# Designing a nanobody against a phage tail assembly protein

The target is a phage tail assembly protein from Pseudomonas. The site considered here includes a strand near its N-terminus, several helical segments and the neighboring loops.

Target sequence: MNISVNAETYPNERPKWLLVTDSGVTITLSTPSEMNGVKSDKIVMRSPTVREVRACQQAHPNDELAVDAMLFASLASIGENDLMGLTLKDYERVKSGYFRMVEEDDV

Starting nanobody (VHH): QLQLVESGGGLVQAGGSMRLSCAASGSISTYSMGWHRQAPGKQRELVAAIQGLLTRYDDSVKGRFTISRDNTKNTVYLQMNSLKVEDTAVYYCARLLRGREYRTYYWGQGTQVTVSS

Predicted complex (target, then binder):
């Protein structure tokens, strides 16, 4: 077996607050927040399409933070103001969960 | 065997710019690709990653560094502007394969970046 010596393999542990499925991610918030008029500790984001990502990038061509906020709100079916109401800790959970979702492959 | 070969490093004055390249021996278009750096005596740290159309940056480099890729050349780039002495490190290209049970990093050999005042 010709395995590259420059490869390092680790267990793929997910944080307890993150569930990754074939269709998206579920993020458990540390602080429940009001979203769509309902207090919840969960955000569920579906997987994006290329069209959706490009649309957000075109709307905010020089502002990656604005792209992320627009995209996450759309994928979660919540308002951008709902995202802005999260603690910074929980917004980072949303962002990390999104990136993990697009990285994971069924290997 | 996947091979990742970094180039473009060297000596640069603070405030200057530099572009790193990472040529892959195979397709990169479906993988998470990234740049990490390691200063002497410190742990290797993520600098930037690209997956699909989305990018992620360490806070210390936001606004100064830009990761990009050219899938037709199987090459990932790191454009580094407004360089600071603290950016001095060996920069490694990486491919991350993240499965449900295991994640595997494939590392290049590294290229030295030295920022002088």
């Amino acid at each position: 077996m010709n395995i590259s010596v420059n490869a390092e393999t680790y267990p793929n542990e997910r944080p307890k607050w993150l569930l990754v499925t074939d269709s998206g991610v579920t993020i458990t918030l540390s602080t429940p927040s009001e979203m769509n008029g309902v207090k919840s500790d969960k955000i569920v984001m579906r997987s994006p399409t290329v069209r959706e990502v490009r649309a957000c990038q075109q709307a905010h061509p020089n502002d990656e933070l604005a792209v992320d906020a627009m995209l996450f709100a759309s994928l979660a079916s919540i308002g951008e103001n709902d995202l802005m109401g999260l603690t910074l800790k929980d917004y980072e959970r949303v962002k990390s969960g999104y990136f993990r979702m697009v990285e994971e492959d069924d290997v | 065997q996947l091979q990742l070969v970094e180039s473009g490093g060297g000596l640069v004055q603070a405030g200057g710019s530099m572009r790193l390249s990472c040529a892959a021996s195979g397709s990169i278009s479906t993988y998470s690709m990234g740049w990490h750096r390691q200063a002497p005596g410190k742990q290797r740290e993520l600098v930037a990653a690209i997956q699909g159309l989305l990018t992620r940056y360490d806070d210390s480099v936001k606004g100064r560094f830009t990761i990009s890729r050219d899938n037709t050349k199987n090459t990932v780039y790191l454009q580094m502007n407004s360089l600071k002495v603290e950016d001095t490190a060996v920069y490694y290209c990486a491919r991350l394969l993240r499965g449900r049970e295991y994640r595997t990093y494939y590392w290049g050999q590294g290229t030295q970046v030295t920022v002088s005042s």

The target's strand spans N6 to P11, while its helices contribute residues between V50 and F72 and between Y98 and E103. Numbering is sequential along each chain, not by an antibody scheme. All structures and binding effects here are computed predictions, so experiments might show something different. Each mutant is built on and compared with the template, the best design so far.

## Y57→H and R98→N

The starting nanobody has no reliable pose, so neither Y57 in CDR2 nor R98 in CDR3 has assignable contacts. What do histidine and asparagine do?

Prediction: The mutant ranks far higher and becomes the template. H57 hydrogen-bonds to target E64 through both backbone and side chain. N98 hydrogen-bonds to target N12, rests against E103 and pairs backbones with D105. Anchoring two loops may settle the pose, though neither substitution can be credited alone.

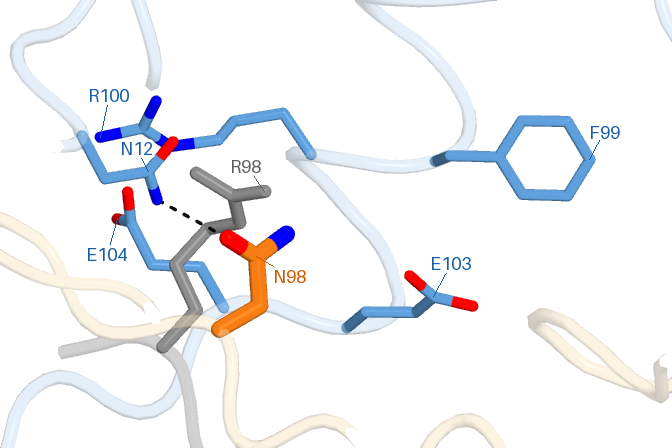
R98→N near target N12, E103 and E104, with the old side chain gray, the new one orange and target residues blue. These views use one predicted model apiece and draw its polar contacts as dashes; some don't hold up in repeat predictions, and the text doesn't count them.

## N98→D and R103→H

Binder N98 touches target N12, E103 and D105. Binder R103 pairs backbones with target Y10, lies against Y10 and N12, and hydrogen-bonds to N12. How do aspartate and histidine compare?

Prediction: Binding is predicted to be far worse, and the template stays. No dependable pose emerges. Adding negative charge near target E103 and D105 may hurt, as may losing the arginine.

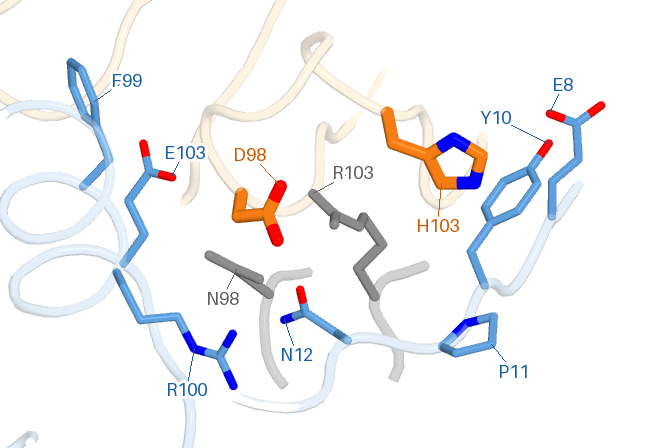
N98→D and R103→H laid onto the earlier pose, near target Y10, N12 and E103.

## G52→A, N98→R and E101→H

Binder G52 hydrogen-bonds through its backbone to target Y98 and E103. Binder N98 meets target N12, E103 and D105, and binder E101 pairs backbones with target N12. What happens when all three change?

Prediction: This mutant ranks higher and is carried forward. The backbone bonds persist, and A52 adds packing against target Y98, F99, V102 and E103. The restored R98 loses the bond to target N12 but forms a salt bridge with E103, which also gains a hydrogen bond from binder S32. H101 touches and hydrogen-bonds to target E13. A methyl group plausibly suits the hydrophobic patch, while the charge changes suit the acidic residues.

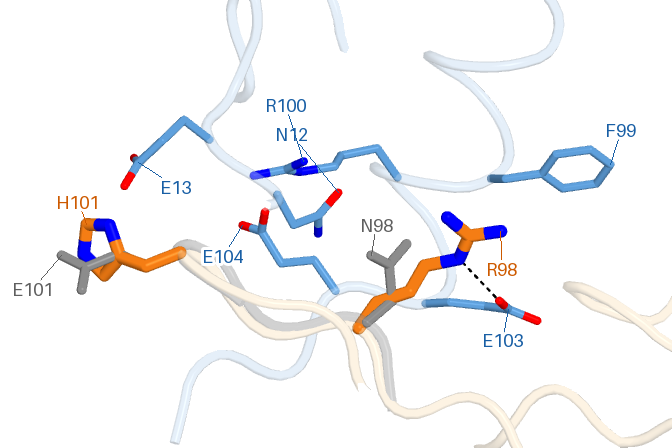
N98→R and E101→H near target N12, E13 and E103.

## L54→I and R98→Y

Binder L54 nestles against target L71, F72 and Y98, while binder R98 forms a salt bridge with target E103. How do isoleucine and tyrosine fare?

Prediction: The pair ranks lower and is dropped. I54 keeps only target Y98. Binder Y98 lies against target E103 and E104 and retains the backbone bond to D105, but cannot form a salt bridge. Reduced hydrophobic packing, the missing charge or both could be responsible.

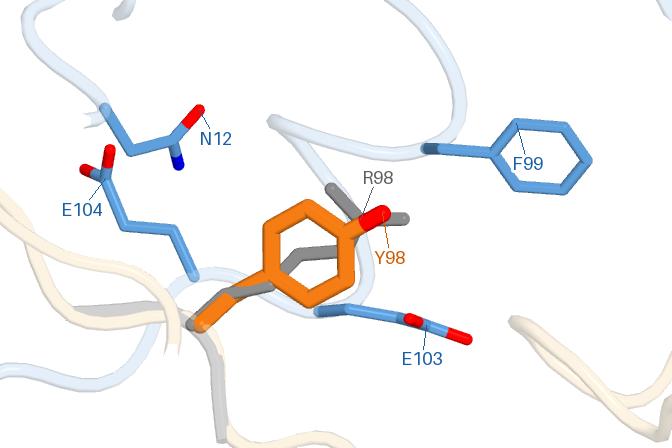
R98→Y near target N12, F99, E103 and E104.

## L53→V

In CDR2, L53 contacts target V50 and V53, and its backbone hydrogen-bonds to Q57. What does a shorter hydrophobic side chain do?

Prediction: It is predicted to bind far worse, so leucine stays. Valine keeps target V53 and Q57 but touches R54 instead of V50. Nearby contacts rearrange, and binder A52 loses its hold on target Y98. Valine's shorter reach and branching near the backbone may reseat the loop.

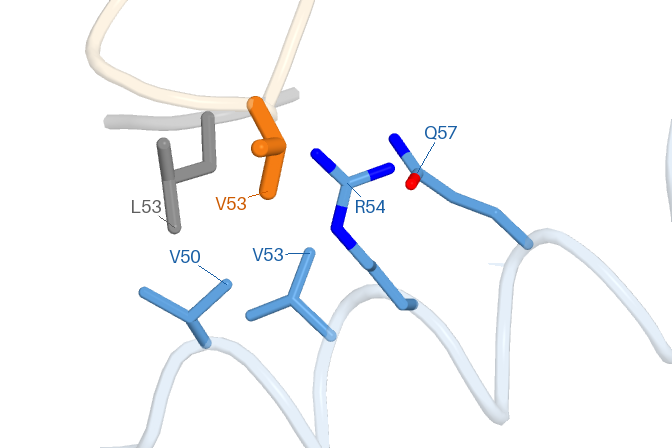
L53→V among target V50, V53, R54 and Q57.

## Y31→D, R103→S and T104→V

Y31 in CDR1 grazes target E103 and D105. In CDR3, R103 lies along target Y10 and N12, and T104 hydrogen-bonds to target T9. What follows from replacing them together?

Prediction: The mutant ranks far lower and is discarded. The pose shifts, none of the new residues holds a lasting contact, and binder R98 loses its backbone bond to target D105. Disrupted pairing with the target's strand is a likely cause.

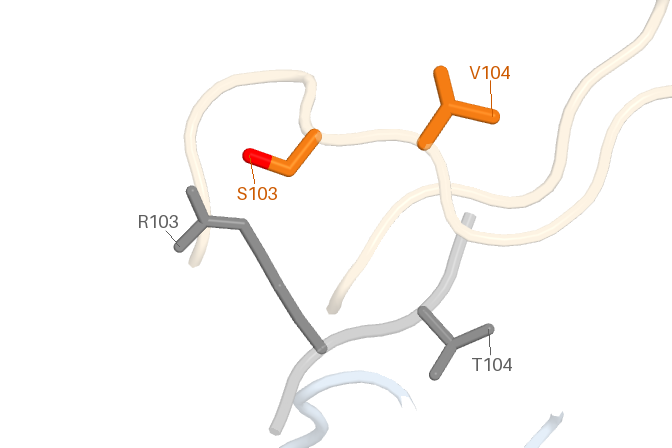
R103→S and T104→V, with the old binder laid onto the new pose and no target residue close enough to draw.

## Y105→R

Y105 in CDR3 pairs backbones with target E8 and leans on Y10. How does a positive side chain fare beside that glutamate?

Prediction: Far worse binding is predicted, and tyrosine stays. The model finds no convincing pose. Aromatic packing against target Y10 may matter more here than charge attraction.

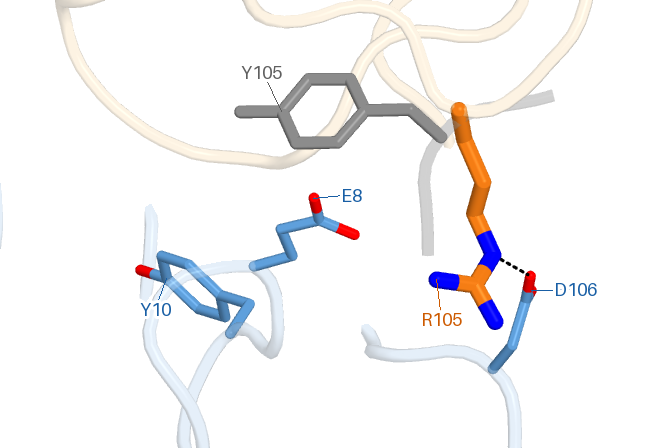
Y105→R near target E8, Y10 and D106.

## I28→V

I28 in CDR1 makes no persistent contact with the target. Does removing one carbon matter?

Prediction: The mutant ranks higher and becomes the template. V28 also stays off the target. Binder R98 gains a hydrogen bond to target N12, while binder A52 loses its backbone bond to target E103. These contacts do not explain the gain.

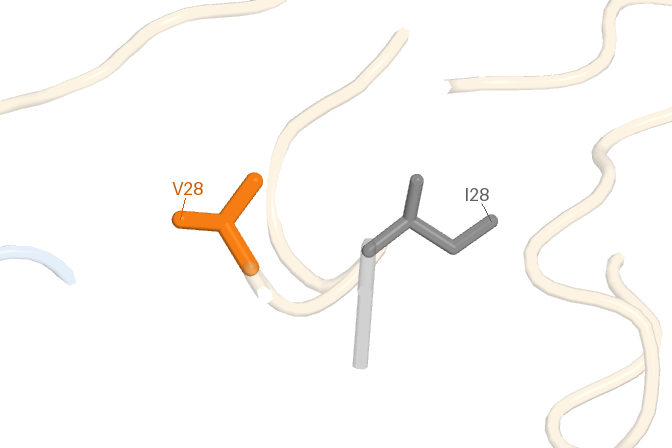
I28→V, with the old binder laid onto the new pose and no target residue within drawing range.

## T55→N and R103→F

T55 in CDR2 hydrogen-bonds to target E64. Binder R103 contacts target Y10 and N12 and hydrogen-bonds to the backbone of P11. What do asparagine and phenylalanine bring?

Prediction: Together they rank far lower, leaving the template unchanged. The pose becomes uncertain. Phenylalanine's side chain cannot hydrogen-bond, and asparagine may meet target E64 at a poorer angle, but the effects cannot be separated.

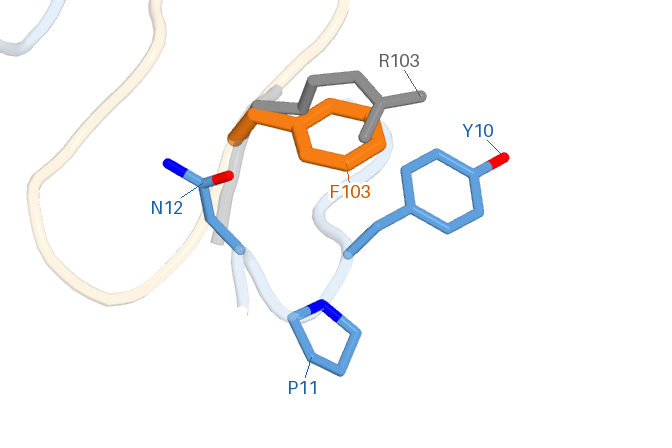
R103→F beside target Y10, P11 and N12.

## Y102→H

Y102 in CDR3 rests on target T9 and P11. How does a smaller ring compare?

Prediction: The ranking is about the same, and the template keeps tyrosine. H102 touches only target T9, suggesting that the contact with P11 contributes little.

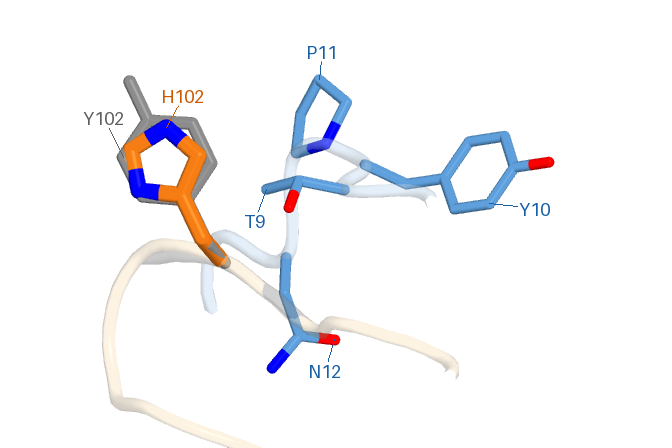
Y102→H beside target T9, Y10, P11 and N12.

## L96→Y

L96 in CDR3 only brushes target E103. What does a larger, aromatic residue do there?

Prediction: It is predicted to bind better, and Y96 joins the template. The tyrosine has no stable target contact, and binder R103 stops packing against target Y10. The contacts leave the gain unexplained, though an effect on loop shape is possible.

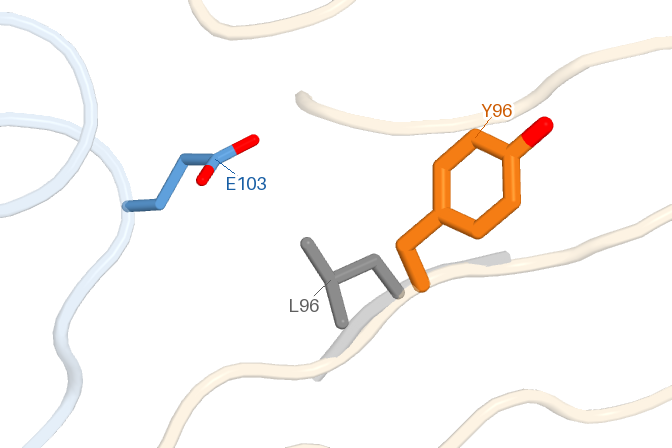
L96→Y near target E103.

## R100→E and R103→E

Binder R100 touches target E104 and the like-charged R14, and its backbone hydrogen-bonds to the target's own R100. Binder R103 pairs backbones with target Y10 and touches N12. What does reversing both charges do?

Prediction: The mutant ranks far lower and is set aside. In a shifted pose, E100 merely grazes target F99, binder E103 has no lasting contact, and binder R98 loses its salt bridge. Repulsion from this largely acidic site probably outweighs any relief near target R14.

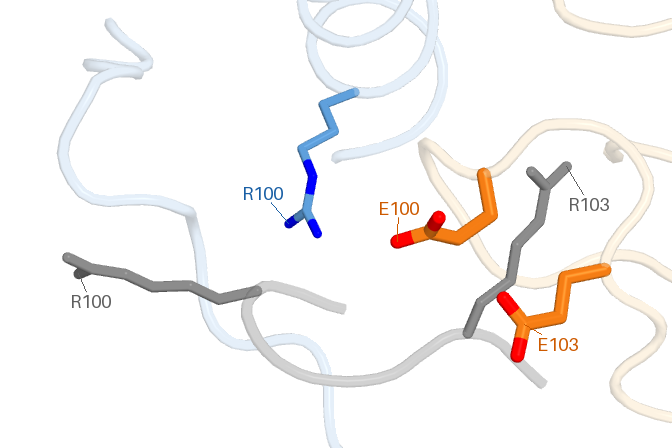
R100→E and R103→E near target R100, with the old binder laid onto the new pose.

## L54→H and Y106→M

Binder L54 sits against target L71, F72, Y98 and F99, while Y106 in CDR3 covers target A7. How do histidine and methionine perform?

Prediction: Predicted binding is far worse, so neither is kept. The pose moves, and H54 touches target Y98 and F99, hydrogen-bonding to Y98, but loses L71 and F72. M106 only skims target I3, and binder A52 loses target Y98 and F99. As with isoleucine, poorer filling of the hydrophobic patch may contribute, although neither mutant isolates position 54.

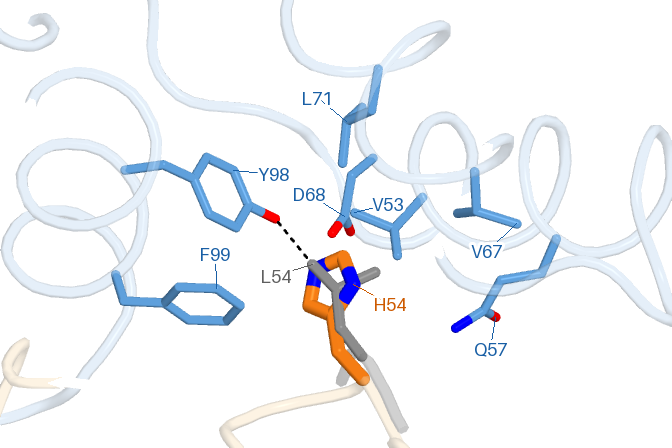
L54→H near target V53, D68, L71, Y98 and F99.

## R56→Y

R56 in CDR2 forms a salt bridge with target D68. What happens with a neutral ring in its place?

Prediction: This substitution ranks lower, and arginine remains. Y56 makes only glancing contact with target E64. The lost salt bridge is the likely cost, even though binder R103 regains packing against target Y10.

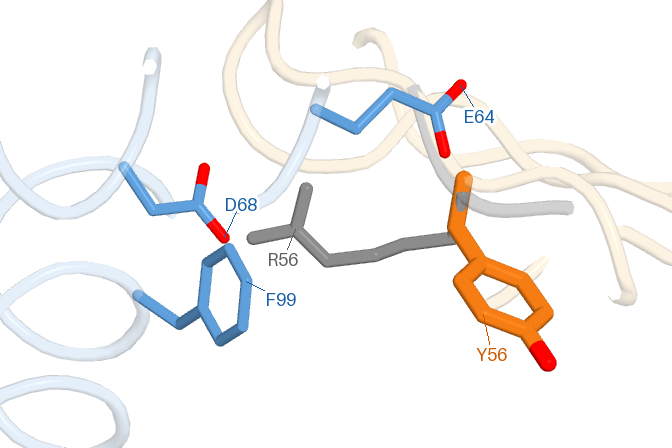
R56→Y near target E64, D68 and F99.

## T55→N and Y105→F

Binder T55 hydrogen-bonds to target E64, and binder Y105 meets target E8 and Y10. How does a mutant fare that keeps one polar and the other aromatic?

Prediction: It ranks far lower and is not retained. No trustworthy pose is found. Both mutants containing T55→N lose the pose, which casts suspicion on asparagine, but the missing tyrosine hydroxyl could also matter.

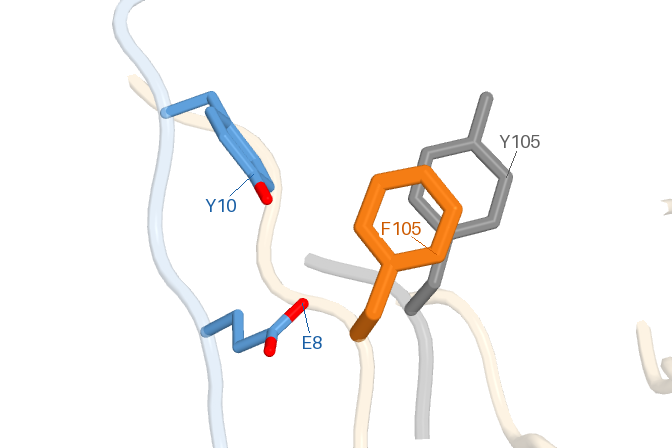
Y105→F beside target E8 and Y10.

## A52→G, H57→Y and H101→Y

Binder A52 fits against target Y98, F99 and V102. Binder H57 and H101 hydrogen-bond to target E64 and E13, respectively. What comes of restoring two starting residues and placing tyrosine at 101?

Prediction: The combination is predicted to bind far worse, and the template stands. Like the starting design, which also has Y57, it lacks a reliable pose. G52 is present in an earlier template with a defined pose, so the tyrosines are likelier causes.

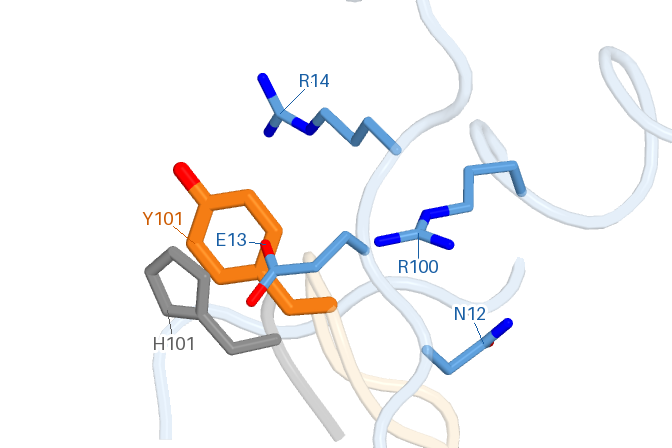
H101→Y laid onto the earlier pose, near target N12, E13, R14 and R100.

## H101→E

Binder H101 pairs backbones with target N12, and both touches and hydrogen-bonds to E13. What does returning to glutamate do on its own?

Prediction: The mutant ranks lower, so histidine stays. E101 keeps the backbone pairing but loses target E13, while binder R100 gains a salt bridge with target D106. Histidine probably suits this spot because it can donate a hydrogen bond where two glutamates would repel.

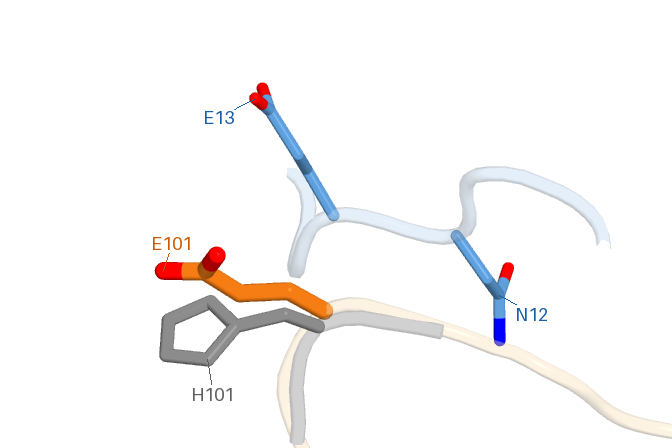
H101→E beside target N12 and E13.

## The resulting design

The best design is the template established by L96→Y, which ranks far higher than the start and has a confidently predicted interface. It carries I28→V, G52→A, Y57→H, L96→Y and E101→H, with position 98 back at arginine.

Final sequence: QLQLVESGGGLVQAGGSMRLSCAASGSVSTYSMGWHRQAPGKQRELVAAIQALLTRHDDSVKGRFTISRDNTKNTVYLQMNSLKVEDTAVYYCARYLRGRHYRTYYWGQGTQVTVSS

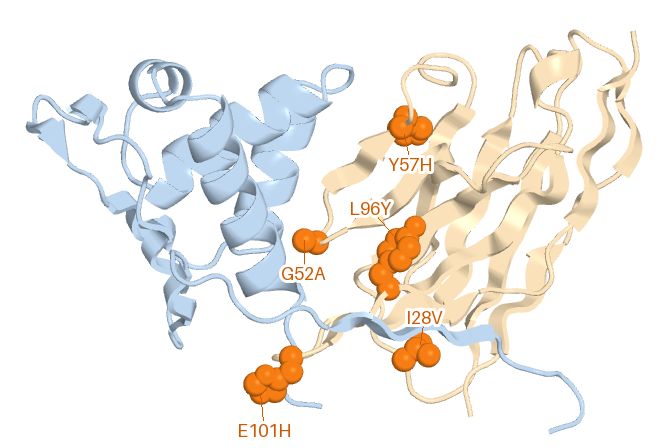
The whole final complex, with the target pale blue, the binder pale orange and side chains that differ from the start as orange spheres.

## What this target wants from a binder

In CDR2, the predictions favor hydrophobic side chains fitted to the target's helices: alanine at 52 against target Y98, F99 and V102, leucine at 53 reaching target V50, and leucine at 54 reaching target L71 and F72. Beside them, they favor hydrogen-bonding T55 and H57 for target E64, and positive R56 for target D68.

In CDR3 and just beyond, they favor backbone pairing of binder H101, R103, Y105 and W107 with target N12, Y10, E8 and N6, respectively. Side chains add to this: H101 bonds to target E13, T104 bonds to target T9, Y105 rests on target Y10, and R98 bridges to target E103. Single substitutions support L53, R56, H101 and Y105 most directly. V28 and Y96 are also favored despite lacking steady contacts, and position 102 tolerates histidine.

The predictions disfavor valine at binder position 53, tyrosine at 56, arginine at 105 and added acidic residues in CDR3. Changes at 54, 55 and 103 also call for caution, although they are tested only alongside other substitutions.